Reshaping a nanobody against a PqqD family protein

The starting design is a nanobody that sits across the strands of its target, a PqqD family protein from Candidatus Schekmanbacteria. Structures and outcomes here are all computed, so every statement about binding is a prediction.

The target: MLNNESIVEKNPSILCTELDNEAVLLDLETKCYYGLNEVALQIWNLINGTRKINSIAENICKLFEVAPEKALGSVTKLVKEFEDNGLVTVKSSSGNKPE

The starting nanobody: EVQLVESGGGLVQAGDSLRLSCTASGRTSSILGLAWFRQAPGKEREFVSVIIRISGRTDYADSVRGRFSISADSAKNTVYLQMNSLKPEDTAVYYCAVDLLEGDLARISPDEFRHWGQGTQVTVSS

A model of the two together, with the target as the first chain:
């Protein structure tokens, strides 16, 4: 279950190609393609296996000048979509300090 | 708000070549993938080929690999299907389809294409 303290990491089989602030992801194992808009690409690029969802949301809030609660909701929803499609996996955040 | 118009179908003999065109209009900037499908009488619609806009990657159904080639002209918002060494089994209505990025994330999948052209008939006689 995703929450503010959750940490996610990218599935290593995902190849990302960027063009004009958008991107397409290719899952090399399933051969499925996924399109990302500008907001989704920024969220994708912030996933590094160590950042908590809250930290990703803080970065998004600054980048897009939106309310913190809106940024957190959007980031959480999108990361859940990434997980549901096998693009990321959830790590335990137990005992780790935020970055 | 995307419209697709196919052209180039016709009646040809086995072994001939034919080039289909599909021109997109409207909100074409959100197009993620452009694909060809076909439907033979009494059969389900099947995937033929796809080109991914951002990466330029292509893929083909096994039944057409090596004979068909997909390409795109972004300036004209047009995708082409070059069909060589045609067989009677290639007889079908050929449909152009596009996937659009609606929202933050969209999966490109043969069973999730939502925007379709009217189709163009290709008939290959023996």

Numbering runs sequentially along each chain, without an antibody scheme. The binder's CDR2 covers target T17 to L26 and Y33, with binder R53 forming a salt bridge to target E22. In CDR3, binder D104, A106 and I108 make backbone hydrogen bonds with target N37, G35 and Y33. Each trial is compared with the parent sequence, the best design so far.

Binder R57 rests on target L26 and Y33, L101 on target G35 to N37, and D104 hydrogen-bonds to target N37. Does binding get worse or better with R57→N, L101→Q and D104→F? Better, the model predicts, and this becomes the parent sequence. N57 hydrogen-bonds to target Y33, and Q101 to the backbone of target G35 and L36. F104 keeps its backbone bond and reaches helix residues V39, S74 and L78 on the target. The added hydrogen bonds and buried ring may all help.

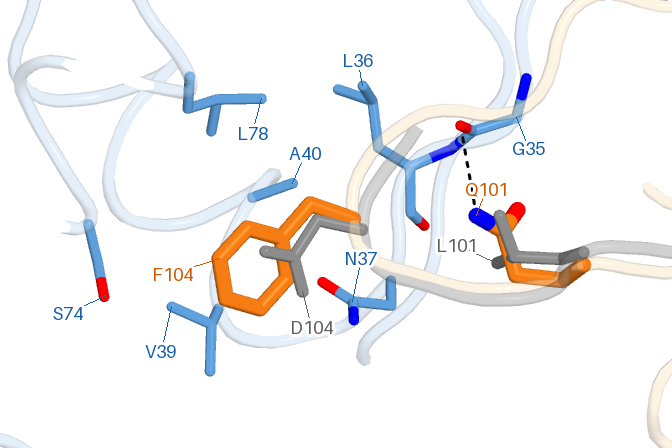
D104→F and L101→Q near target G35 to N37, V39 and L78, with old side chains gray, new ones orange and target residues blue. Here and below, any dashes link polar atoms that lie close in one sampled model; the text follows the consensus of the predictions, so the two can differ.

Binder S55 touches target T17, while F113 has no steady contact. Do S55→P and F113→Y reduce binding? Yes, predicted binding drops sharply, and no reliable pose emerges. Proline may strain CDR2, though there are no contacts to check that against.

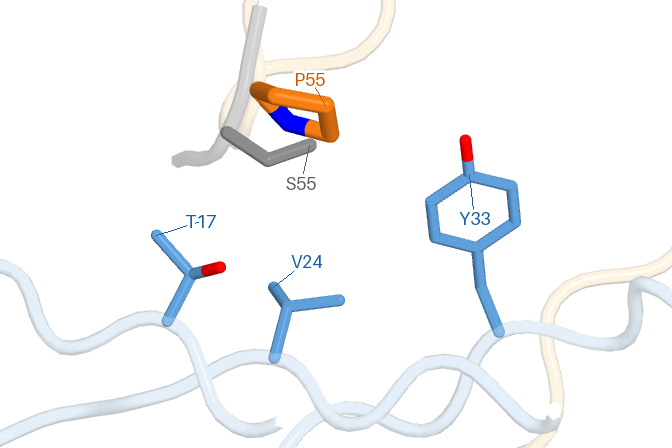
S55→P near target T17, V24 and Y33.

Binder S55 meets target T17, N57 bonds to target Y33, and L105 nestles against target Y34, E81, F82 and L87. Are S55→F, N57→I and L105→Y worth making? Probably not; binding is predicted to fall steeply. The model cannot place this variant with confidence, and crowding is one possible cause.

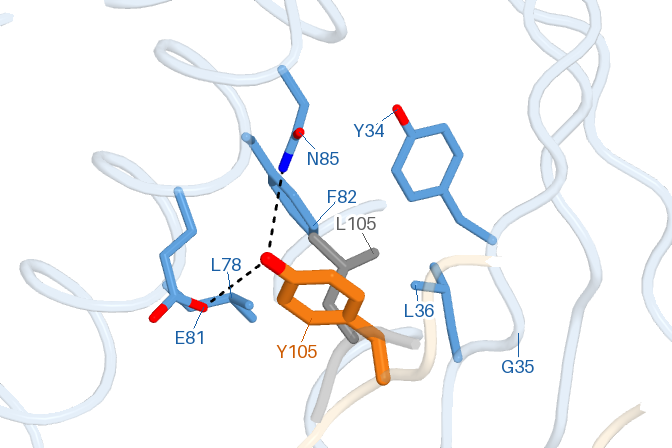
L105→Y near target Y34, E81 and F82.

Binder F104 lies on target V39, S74 and L78, L105 by target F82, and I108 on target Y33. Do F104→E, L105→I and I108→A make a weaker binder? Yes, weaker in the model. I105 and A108 stay in contact, but E104 loses target V39 and S74, and the N57 hydrogen bond goes. A charge probably suits this largely nonpolar patch poorly.

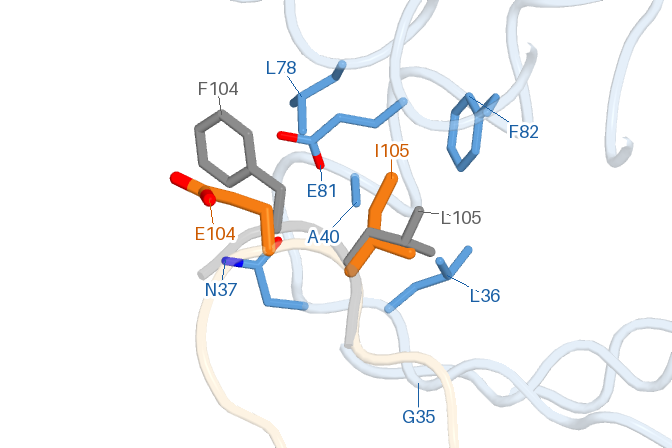
L105→I and F104→E near target N37, L78 and F82.

Binder F104 and L105 both lean on the target's helices. Is the variant with F104→S and L105→F predicted to bind more strongly? No, far more weakly. F105 touches more of the target, including L36, L78 and N85, but S104 keeps only its backbone bond and Q101 loses target L36. Serine seems too small to replace the ring.

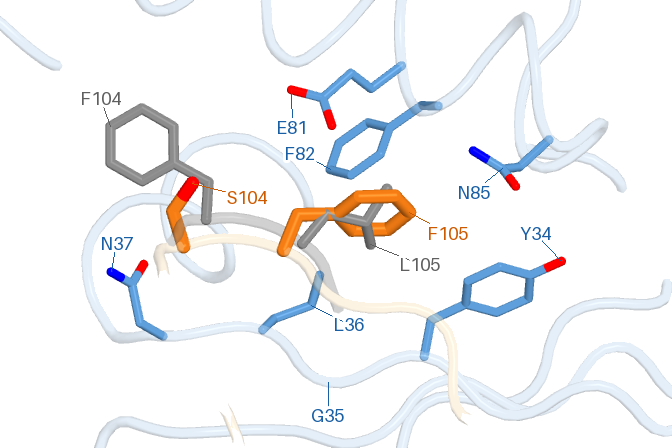
L105→F and F104→S near target Y34, N37 and F82.

Binder I54 covers target T17, L19 and E22 to V24, with S55 alongside on T17. Are I54→K and S55→G likely to gain or lose affinity? A large loss is predicted. K54 forms a salt bridge with target E22, but neither position holds target T17, and N57 and Q101 each lose hydrogen bonding. The charge pair apparently cannot compensate.

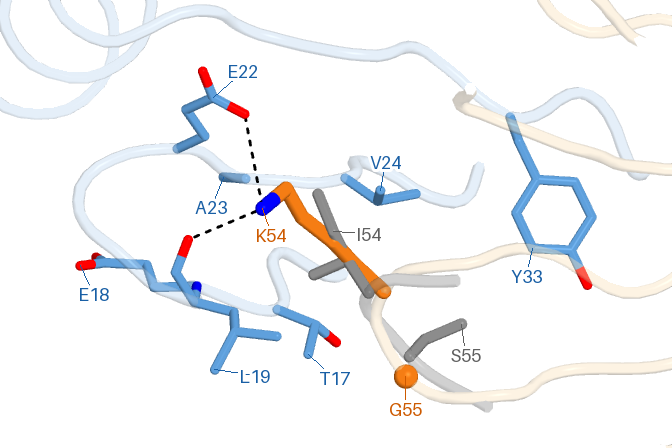
I54→K and S55→G near target T17, L19 and E22.

Binder Q101 bonds to the backbone of target G35 and L36, and F104 covers target V39 and L78. Is binding worse or better with Q101→R and F104→D? Much worse, by prediction. R101 trades its backbone bonds for a salt bridge to target E22, D104 touches only target N37, and G103 loses its bond there. Giving up both anchors is the likely cost.

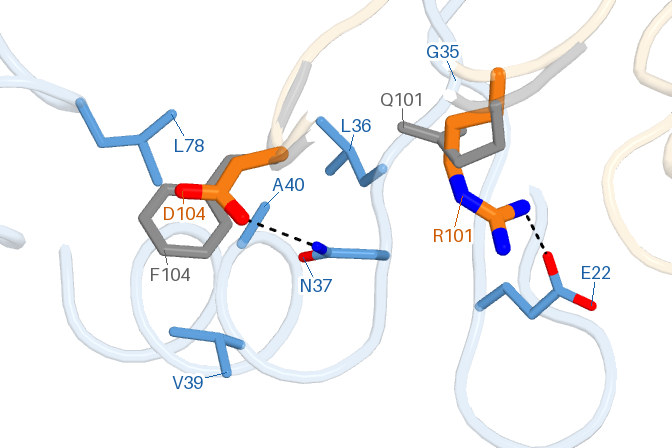
F104→D and Q101→R near target E22, G35 and N37.

Binder I54 sits by target V24, Q101 by target G35, and F104 by target L78. Do I54→Y, Q101→K and F104→Y reduce binding? Yes, greatly, according to the model. It finds no convincing arrangement, so the cause stays open.

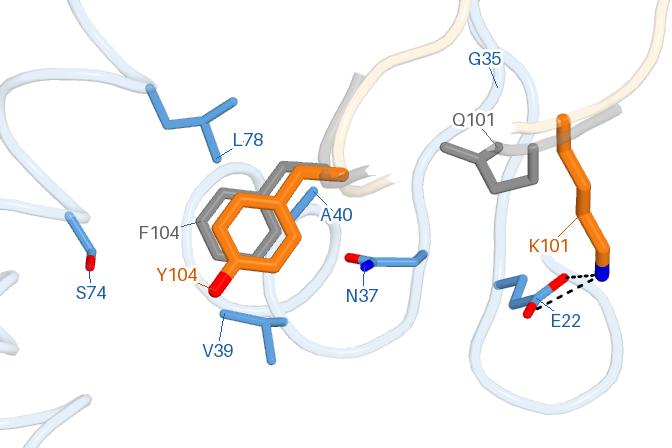
F104→Y and Q101→K near target G35, N37 and L78.

Binder N57 bonds to target Y33, while L105 and R107 share target Y34. Would N57→Q, L105→R and R107→K pay off? Probably not; a steep fall in binding is expected. The pose is uncertain, though burying arginine beside target F82 and L87 could be costly.

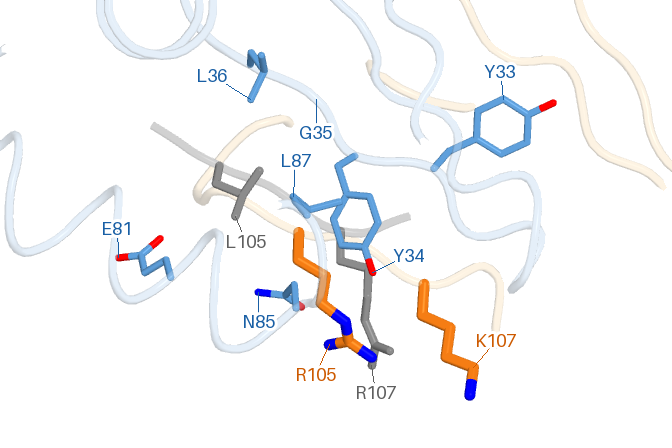
L105→R and R107→K, laid onto the parent's pose, near target Y34, E81 and L87.

Binder N57 and Q101 hydrogen-bond to target Y33 and the G35–L36 backbone, respectively. Do N57→T and Q101→T weaken the binder? Yes, it is predicted to be far weaker, with no dependable pose. Threonine is polar too, but may be too short to make those bonds.

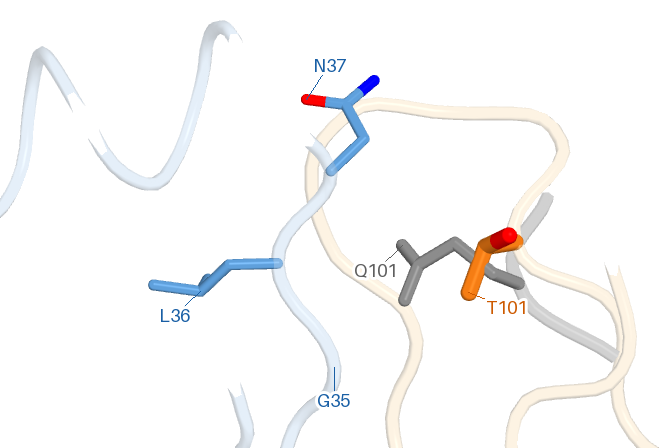
Q101→T near target G35, L36 and N37.

Binder I54 reaches target T17, F104 target S74, and R107 target Y34. Should I54→M, F104→Y and R107→V give stronger binding? No, the computed binding is much weaker. V107 still meets target Y34, but M54 loses target T17, Y104 loses target S74, and Q101 drops its bond to target L36. These modest shifts do not fully explain so large a fall.

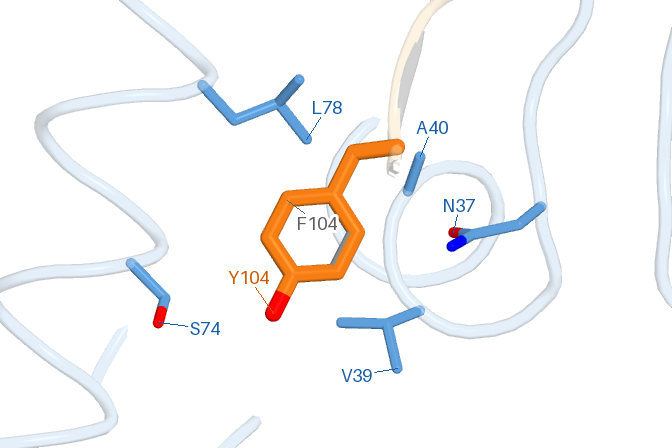
F104→Y near target N37, V39 and L78.

Binder L105 rests against target Y34 and F82, and I108 against target Y33. Would L105→F and I108→L gain or lose affinity? The prediction is a loss. L108 keeps its contacts and F105 adds some, but I54 leaves target T17 and G103 loses its bond to target N37. The larger ring may nudge the binder out of place.

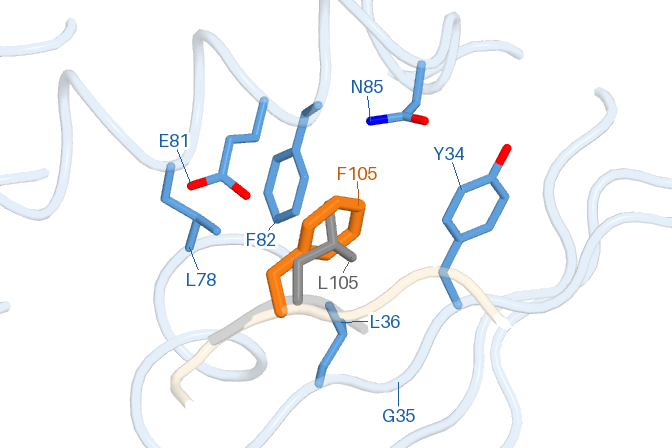
L105→F near target Y34, L78 and F82.

Binder I54 and S55 both touch target T17, and L105 meets target F82. Does binding get worse or better with I54→L, S55→A and L105→F? Far worse in the model. L54 loses target T17 and E22, A55 only grazes the surface, and N57 and Q101 lose hydrogen bonds. F105 again spreads wider, so extra contact at one position does not seem to ensure a better fit.

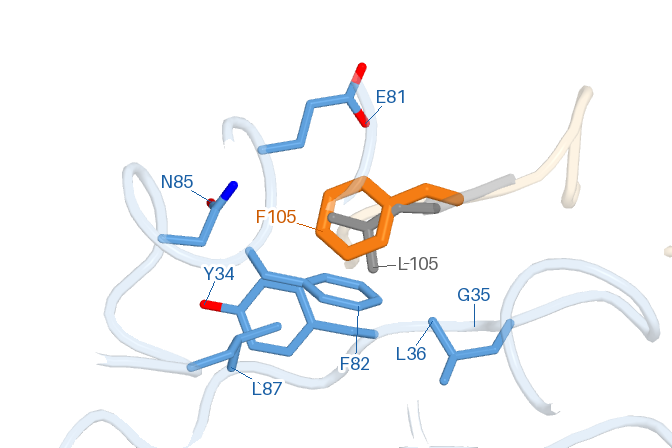
L105→F near target Y34, F82 and L87.

Binder S29 brushes target E22, R53 forms a salt bridge with it, and S55 touches target T17. Do S29→D, R53→F and S55→P reduce binding? Yes, a severe drop is predicted, and the placement is unreliable. Removing a positive charge and adding a negative one near target E22 could hurt, as could the proline.

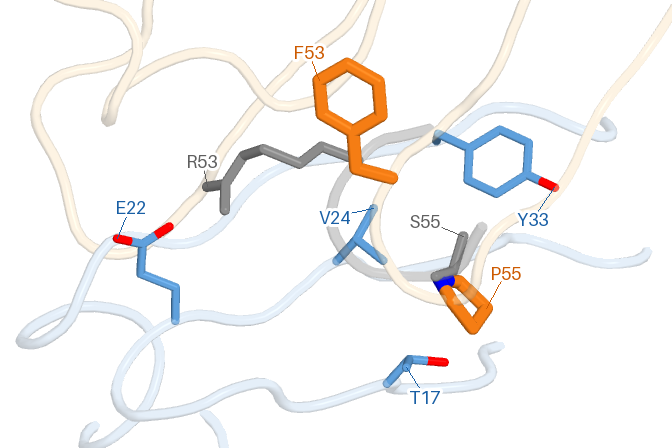
S55→P and R53→F, laid onto the parent's pose, near target T17 and E22.

Binder G103 makes a backbone hydrogen bond to target N37, and R107 lies on target Y34. Are G103→L and R107→K worthwhile? Probably not; predicted binding falls a long way. K107 keeps target Y34 and adds C32, but L103 merely skims target N37, and Q101 loses its bond to target L36. The loop may need glycine's flexibility here.

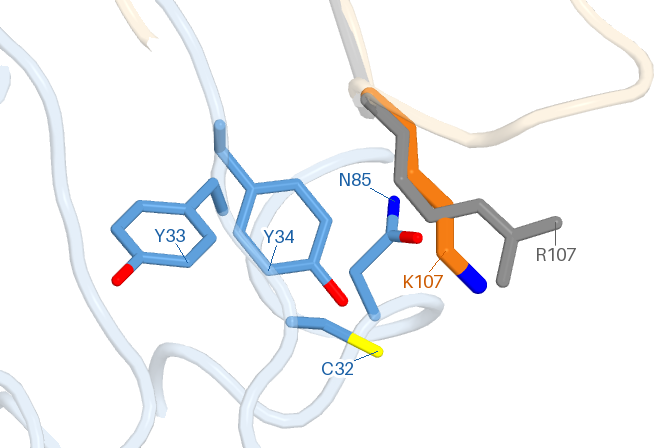
R107→K near target C32 and Y34.

Binder S55 contacts target T17, and F104 spans target V39, S74 and L78. Do S55→G and F104→L make a weaker binder? Yes, the model expects so. G55 hardly reaches target T17, and L104 keeps target V39 and L78 but misses S74. Both smaller residues probably leave surface uncovered.

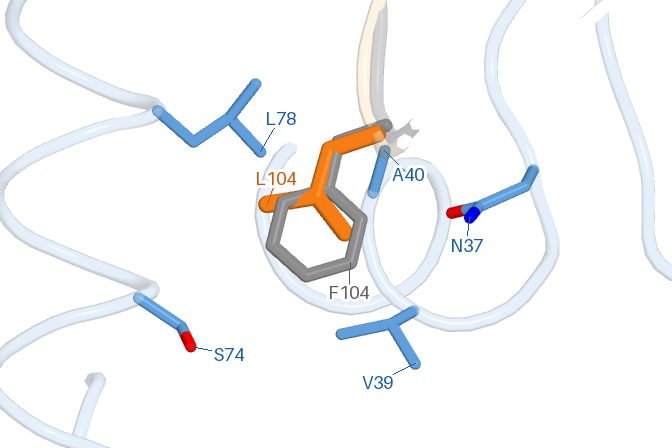
F104→L near target V39, S74 and L78.

Binder Q101 bonds to the target's backbone, and F104 lies on its helices. Is stronger binding predicted with Q101→L and F104→E? No, it appears weaker. L101 touches the same target residues without hydrogen bonds, and E104 contacts only target N37. This undoes much of the chemistry gained in the first trial, which likely explains the loss.

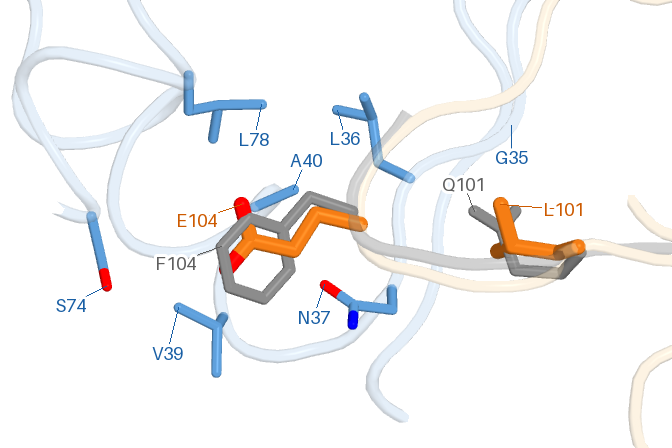
F104→E and Q101→L near target G35, N37 and L78.

Binder G33, in CDR1, has no steady target contact, and A106 pairs its backbone with target G35. Are G33→A and A106→T likely to gain or lose affinity? A gain is predicted, and this becomes the parent sequence. A33 makes no steady contact either and T106 keeps the same bond, so contacts do not explain it. Alanine might steady CDR1, or threonine favor an extended CDR3 backbone.

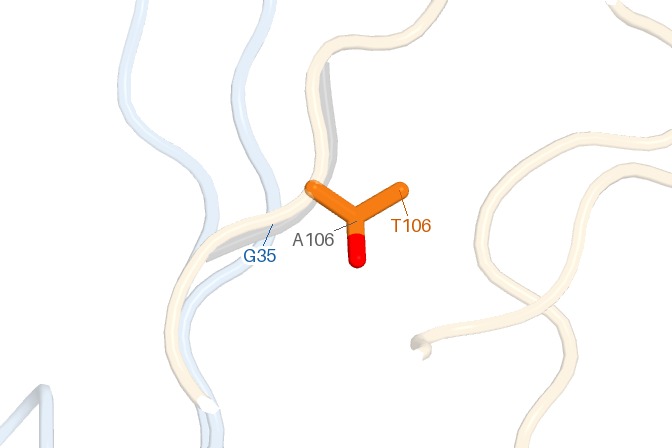
A106→T near target G35.

The best design carries G33→A, R57→N, L101→Q, D104→F and A106→T. It is predicted to bind far better than the start, with a confidently modelled interface.

Its sequence: EVQLVESGGGLVQAGDSLRLSCTASGRTSSILALAWFRQAPGKEREFVSVIIRISGNTDYADSVRGRFSISADSAKNTVYLQMNSLKPEDTAVYYCAVDLQEGFLTRISPDEFRHWGQGTQVTVSS

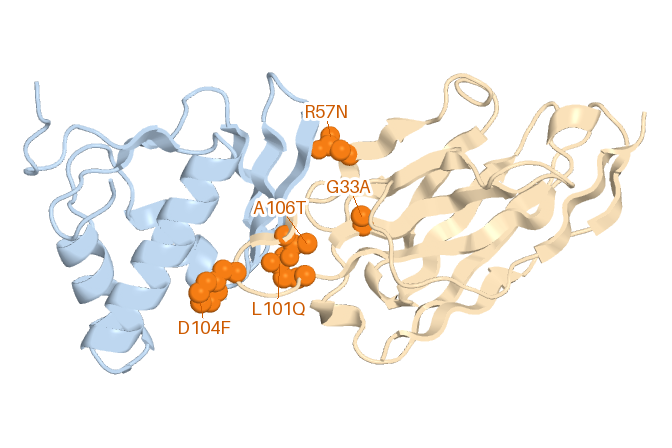
The final complex, with the target pale blue, the binder pale orange and side chains that differ from the start as orange spheres.

The predictions favor a CDR3 whose backbone pairs with target N37, G35 and Y33 through binder positions 104, 106 and 108, with glycine at 103 and threonine at 106. Around that pairing, they favor glutamine at 101 to bond with the target's backbone, phenylalanine at 104 to cover target V39, S74 and L78, and leucine at 105 against target Y34 and F82. In CDR2 they favor keeping R53 opposite target E22, nonpolar I54 over target T17 and V24, and small S55 beside it. Binder N57 stays on target Y33, though its hydrogen bond is absent from the final model.

Replacements always came in groups, so these preferences are inferences. With that caution, the predictions argue against acidic or small residues at binder position 104, bulkier ones at 105, proline at 55, and new salt bridges to target E22 that displace existing contacts.